User: A lone phenylalanine sits among the glutamates, glutamines and isoleucines of a helical site on a DUF4041 domain-containing protein from Bacteroidales. What suits a nanobody here?

Target: MRRKEAEQEAELRSQEAEQNVSLEIRMQTEIERIHVETEQWKKDKEFERMKNVVDAVIHYKEKLTELQSNTINTIGNMSIDLRRKANDLISSKIQEYKSFQDQAQRDAENDFLRIEEKFSNNEQIKNIMIGITSQKIANYVNTIAQLIAGLNKDIEDMKRNIDMLTQSGQTFINKQIEQFNQFNTISLPNENGNVKRIQ

Starting nanobody: QVQLQESGGGLVQPGGSLRLSCAASGRTSGISITSWFRQAPGKEREFVAVALWSDGRIFYADSVQGRFTVSRDDAKNTVYLQMNSLKPEDTAVYYCAIIARDSSGLLMEYWGQGTQVTVSS

Modelled complex:
Amino acid sequence: MRRKEAEQEAELRSQEAEQNVSLEIRMQTEIERIHVETEQWKKDKEFERMKNVVDAVIHYKEKLTELQSNTINTIGNMSIDLRRKANDLISSKIQEYKSFQDQAQRDAENDFLRIEEKFSNNEQIKNIMIGITSQKIANYVNTIAQLIAGLNKDIEDMKRNIDMLTQSGQTFINKQIEQFNQFNTISLPNENGNVKRIQ
Amino acid sequence: QVQLQESGGGLVQPGGSLRLSCAASGRTSGISITSWFRQAPGKEREFVAVALWSDGRIFYADSVQGRFTVSRDDAKNTVYLQMNSLKPEDTAVYYCAIIARDSSGLLMEYWGQGTQVTVSS
Repeated sequence: MRRKEAEQEAELRSQEAEQNVSLEIRMQTEIERIHVETEQWKKDKEFERMKNVVDAVIHYKEKLTELQSNTINTIGNMSIDLRRKANDLISSKIQEYKSFQDQAQRDAENDFLRIEEKFSNNEQIKNIMIGITSQKIANYVNTIAQLIAGLNKDIEDMKRNIDMLTQSGQTFINKQIEQFNQFNTISLPNENGNVKRIQ
Repeated sequence: QVQLQESGGGLVQPGGSLRLSCAASGRTSGISITSWFRQAPGKEREFVAVALWSDGRIFYADSVQGRFTVSRDDAKNTVYLQMNSLKPEDTAVYYCAIIARDSSGLLMEYWGQGTQVTVSS
């Protein structure tokens, strides 16, 4: 561009004495001005278009990061809440079963007293009935203990399943981010016309 | 986990005495019921004594009433069966069973392995 101005200036120095040369110089000066303005408008338009694309990609990356964070937090909060509900269920059942054992022990204590009162005159029947009552409370106590052991196993299985669901959700989000990074490489021209990649 | 260790059995002459011990190892919050059973060869297991520690009532089989005494030592988590004036008919394997709370507060039943008592001249 500066070479074009130097050429125009050289033509001006060859100036002849006529108005026709002056008019030609004005025309050439105006043509150069329009050319410079047109090229600058094209550069400004290219930068504006590239800036809009870069801004859109940056905004899109920001929204994906926000979505990932919100989804991970939501999955994490669901996992914490489900684990808490599982713990509350087993704690409630343990207290209920402890109450059943306590009542069964009180009932057995009363049964021993009634057997002594009712069969005081029949040693053989009294001994049999006391033996049966002892077996009954033992069987009931052990059955409740087995139910508690089963509940503990079921809760641990549920916690493991919750952990697997949490990990699967994180894997899905990470896969979406990897796919985005693979397809969102952007090429930008620089001031010398070379291409620059944005990652 | 709670385990019971029975001891104190053996051979004794008629009229003699033995003291059986049943010691609970591990963590318990206390023994609520103690039962003593015995089983002679060829016979069904029979009750000897039941102790209800909540109110201190103890029930004995009539065949041992006045001769056998149940006691406990809470500091040692141990229950005892004192057997006096032993007869040949008392010959049996004696079993201790307890109901006690485990570390989580649930009632559990525990059995001893059995100890032989032999009364003969």

Advisor: All structures and outcomes here are computed, not measured, with each effect taken from a comparison of predicted interfaces. Numbering is sequential along each chain, not an antibody scheme.

User: What does S54->N do in the binder's CDR2?

Advisor: The serine hydrogen-bonds to target E109. Predicted binding is unchanged, so the start remains the running best. Asparagine makes the same bond, suggesting either polar group serves.

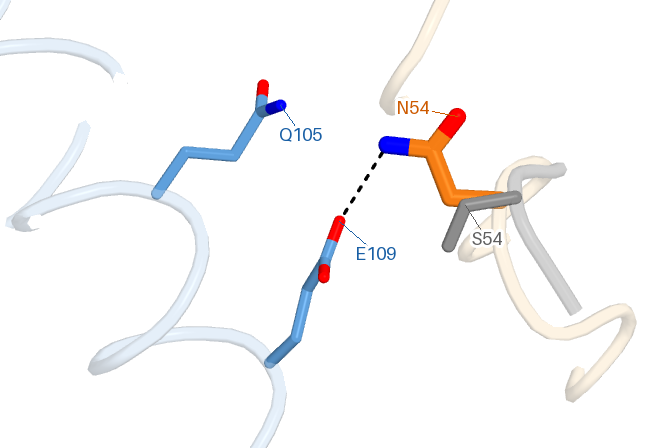
S54->N near target Q105 and E109, with the old side chain gray, the new orange and target residues blue. The close-ups each come from a single predicted structure, whose polar contacts are dashed; the text counts only contacts that most of the models share.

User: And V50->L + R101->I?

Advisor: V50 in CDR2 rests against that phenylalanine, target F112, while R101 in CDR3 forms a salt bridge with target D102. Predicted binding is greatly reduced, with no reliable placement of the nanobody. Crowding or the missing charge could be responsible.

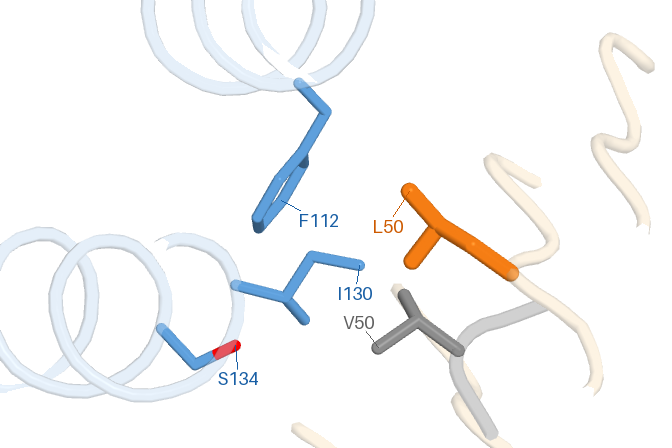
V50->L near target F112, I130 and S134.

User: What about F59->T + L106->M?

Advisor: F59 in CDR2 lies against target F112, L113 and E116, and L106 in CDR3 against target K98 and I148. The mutant comes out far behind in the prediction. Its docking is uncertain, and neither edit can be blamed alone.

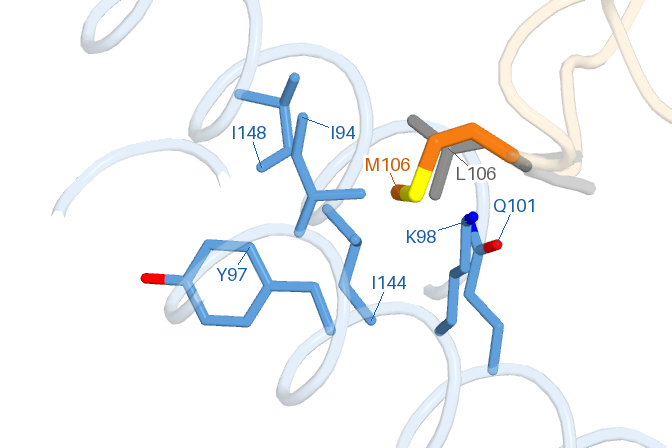
L106->M near target Y97, K98 and I148.

User: And L106->Y?

Advisor: This replaces the same leucine on target K98 and I148. The mutant is predicted to bind more weakly. No dependable complex emerges, though the ring may be too bulky here.

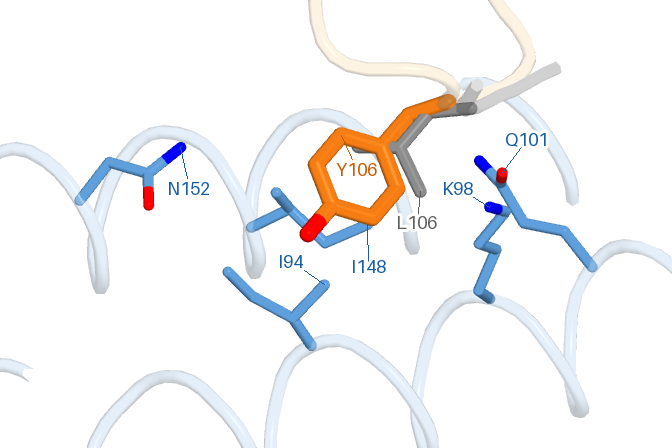
L106->Y near target K98, Q101 and I148.

User: How does M108->R fare?

Advisor: This CDR3 methionine touches target A145. Predicted binding is improved, making this the running best. Arginine touches the same alanine, so the contacts leave the gain unexplained.

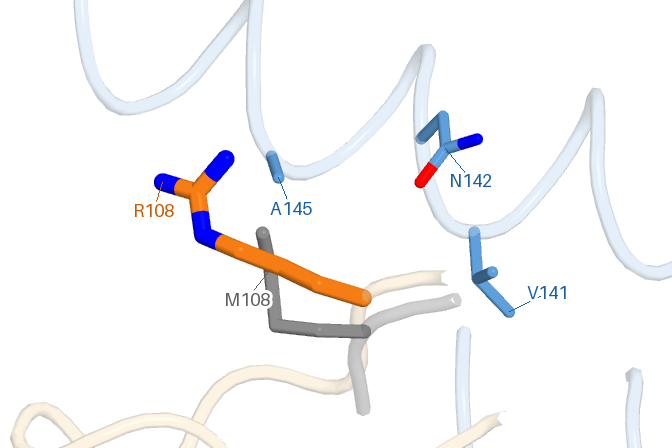
M108->R near target V141, N142 and A145.

User: With R108 in the binder, what about F59->G?

Advisor: The ring now meets target F112, E116 and I130. Predicted binding is sharply reduced, and the nanobody finds no convincing position. Glycine has no side chain, so lost aromatic packing is a likely cause.

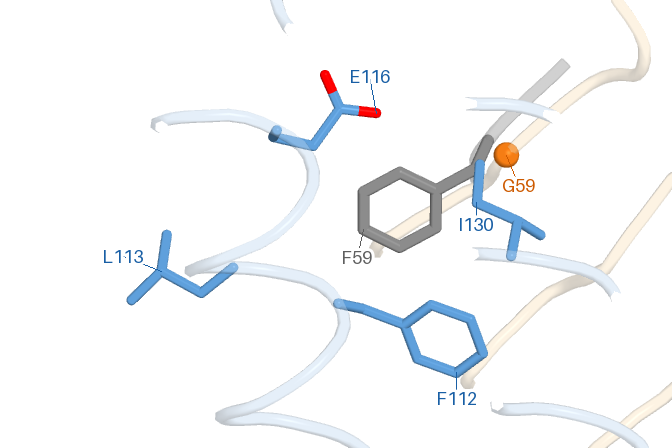
F59->G near target F112, L113, E116 and I130.

User: And R57->T + L107->W?

Advisor: R57 in CDR2 leans on target L113. L107 in CDR3 contacts target Q101 and V141, and its backbone hydrogen-bonds to that glutamine. The mutant is predicted to bind much more weakly. With no trustworthy structure, crowding by tryptophan and lost arginine packing are both guesses.

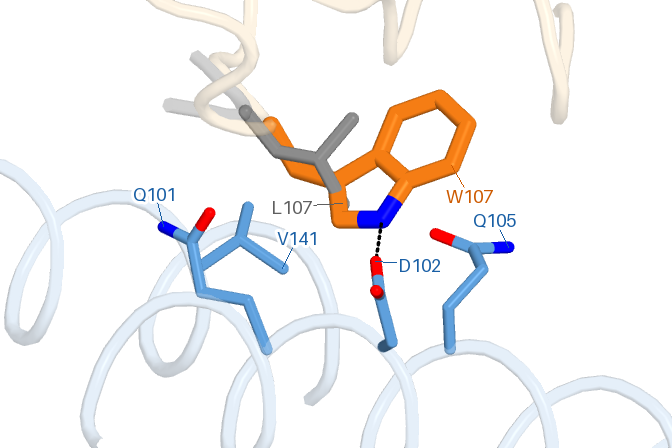
L107->W near target Q101, Q105 and V141.

User: What happens with S32->L + E109->I?

Advisor: S32 in CDR1 hydrogen-bonds to target Q105. The binder's own E109, in CDR3, touches target A138 and has a backbone hydrogen bond with target N142. The mutant comes out level in the prediction and is not kept. Both bonds go, leaving leucine against target Q105 and isoleucine against target A138. Binder I33 shifts onto target F112, so new packing may offset the losses.

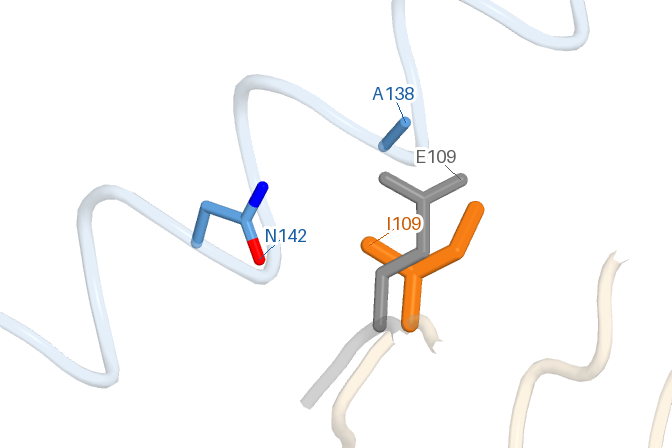
Binder E109->I near target A138 and N142.

User: And F59->L + L107->H?

Advisor: F59 covers target F112, E116 and I130, and L107 meets target Q101 and V141. This pair falls far behind in the prediction, without a clear binding arrangement. Losing the phenyl ring may contribute, but so may the histidine.

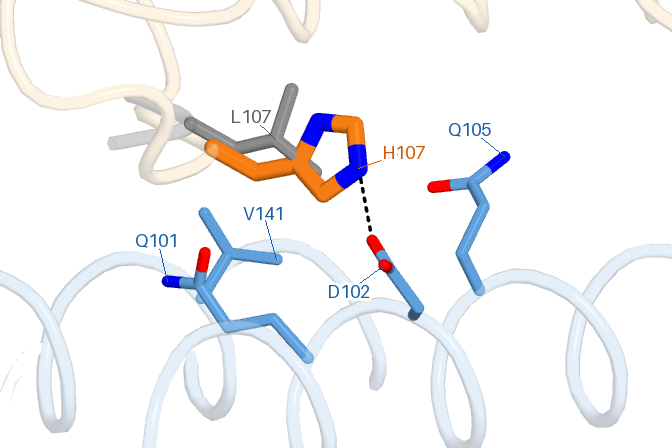
L107->H near target Q101, Q105 and V141.

User: What about R101->K + G105->D in CDR3?

Advisor: R101 pairs with target D102, and G105 only grazes target K98. Predicted binding is reduced. Lysine keeps the salt bridge and aspartate still just brushes target K98, while binder I33 loses target Q105. These contacts offer no clear cause.

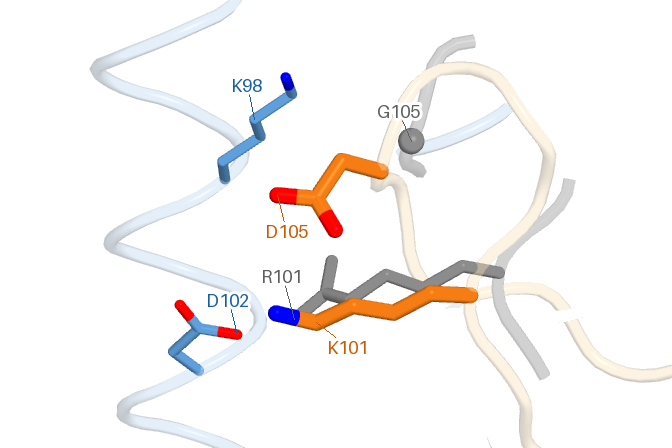
R101->K + G105->D near target K98 and D102.

User: And D55->S + L107->S?

Advisor: D55 in CDR2 sits near target E109, another negative charge, and L107 lies on target Q101 and V141. The mutant comes out ahead in the prediction and becomes the running best. S55 hardly reaches the glutamate, while S107 keeps the backbone bond to target Q101 without leucine's packing. Binder S35 gains a hydrogen bond to target S134. Relief of charge repulsion is plausible, though neither edit is tested alone.

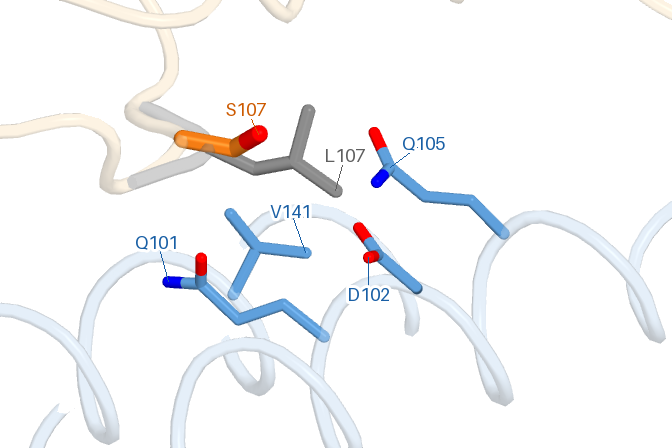
L107->S near target Q101, Q105 and V141.

User: From there, what does S32->N + E109->V do?

Advisor: S32 bonds to target Q105, and binder E109 contacts target A138 and N142. Tighter binding is predicted, and both edits join the running best. The hydrogen bonds at both positions survive, and valine nestles against target A138, V141 and N142. The earlier leucine and isoleucine pair loses those bonds, so adding packing while preserving them may be what helps.

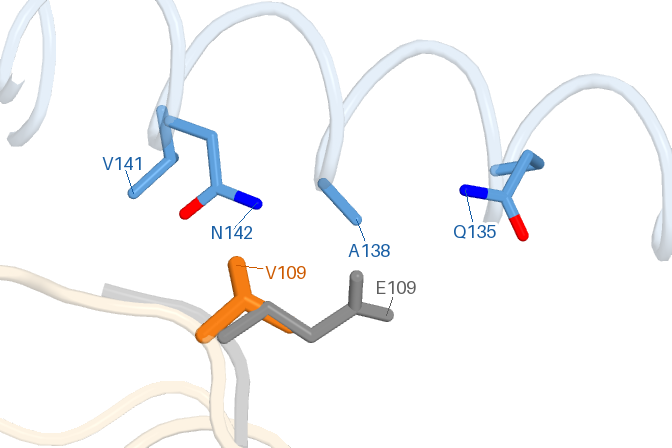
Binder E109->V near target A138, V141 and N142.

User: How about I99->T?

Advisor: This CDR3 isoleucine now sits against target Q105 and V141. The mutant is predicted to bind more weakly. Threonine merely skims the glutamine and loses the valine, probably being too small and polar to fill the space.

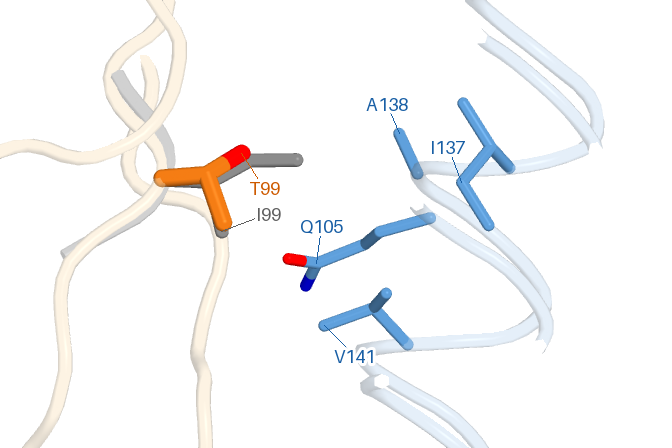
I99->T near target Q105, I137 and V141.

User: And V109->D?

Advisor: The valine fits against target A138, V141 and N142. Aspartate comes out behind in the prediction. It keeps the backbone bond but packs only against target A138, suggesting that a carboxylate suits this largely nonpolar patch less well.

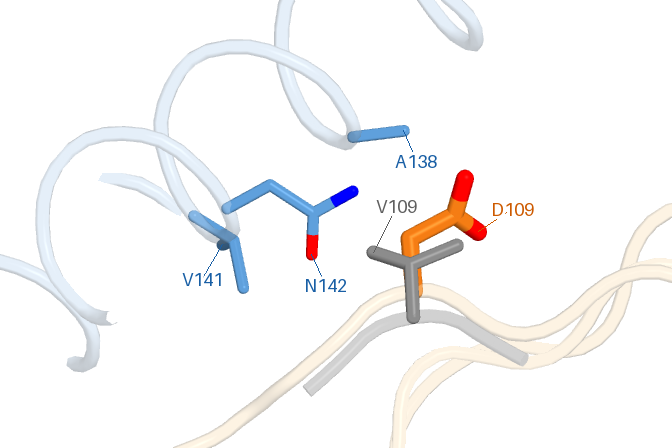
V109->D near target A138, V141 and N142.

User: What does I33->A do?

Advisor: This CDR1 isoleucine touches target Q105. Predicted binding is reduced. Alanine makes no lasting contact, and binder N32 loses its bond to the same glutamine, so the larger side chain may also brace the loop.

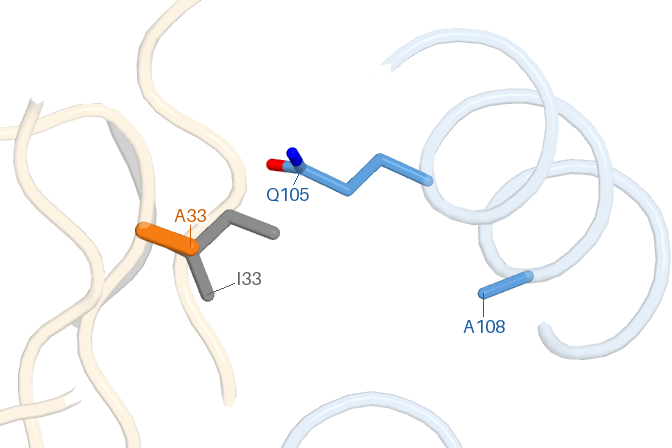
I33->A near target Q105 and A108.

User: And I33->N + S107->P?

Advisor: I33 rests on target Q105, while S107 hydrogen-bonds to that residue and, through its backbone, to target Q101. Much weaker binding is predicted, with no credible docked structure. Proline lacks both a hydroxyl and a backbone NH, which could break those bonds, but losing isoleucine may also hurt.

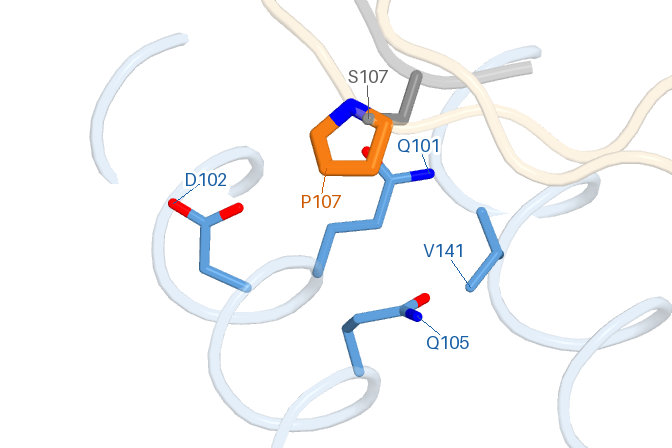
S107->P near target Q101 and Q105.

User: What about L52->Q + F59->I?

Advisor: In CDR2, L52 contacts target A108, E109 and F112, and F59 contacts target F112, L113 and E116. The mutant comes out behind in the prediction. Both new residues still reach target F112, but glutamine loses target A108 and isoleucine trades target L113 for I130. The hydrophobic cover around the phenylalanine is probably poorer.

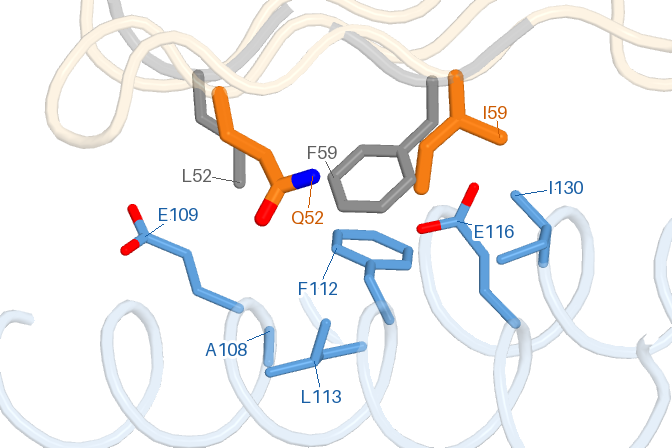
L52->Q + F59->I near target A108, F112, L113 and I130.

User: Which design is best overall?

Advisor: It carries S32->N + D55->S + L107->S + M108->R + E109->V. It is predicted to bind far more tightly than the start, with moderate confidence in the modelled interface.

Final nanobody: QVQLQESGGGLVQPGGSLRLSCAASGRTSGINITSWFRQAPGKEREFVAVALWSSGRIFYADSVQGRFTVSRDDAKNTVYLQMNSLKPEDTAVYYCAIIARDSSGLSRVYWGQGTQVTVSS

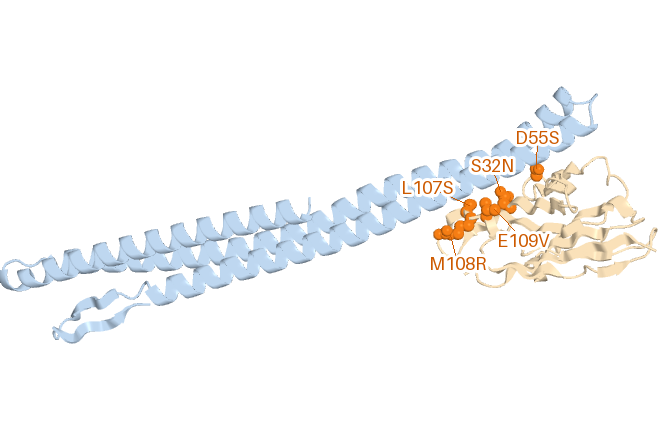
The final complex, with the target pale blue, the binder pale orange and side chains that differ from the start as orange spheres.

User: What does this target want from a binder?

Advisor: The predictions favor hydrophobic cover for target F112 from binder V50, L52 and an aromatic F59. Every mutant lacking that ring falls behind. They also favor aliphatic side chains on the binder: I33 and I99 against target Q105, L106 against target K98 and I148, and V109 against target A138 and V141.

The preferred polar contacts are binder R101 with target D102, binder N32 with target Q105, and the backbone of binder S107 with target Q101. Arginine is favored over methionine at binder position 108, for unclear reasons. Framework F47 and D62 contact target I130 and K126 respectively, but remain untested.

On the binder, the predictions argue against shrinking 33, 59 or 99, and against tyrosine at 106 or aspartate at 109. Less firmly, since the evidence comes from paired edits, they discourage a negative charge at 55 and an aromatic ring or proline at 107.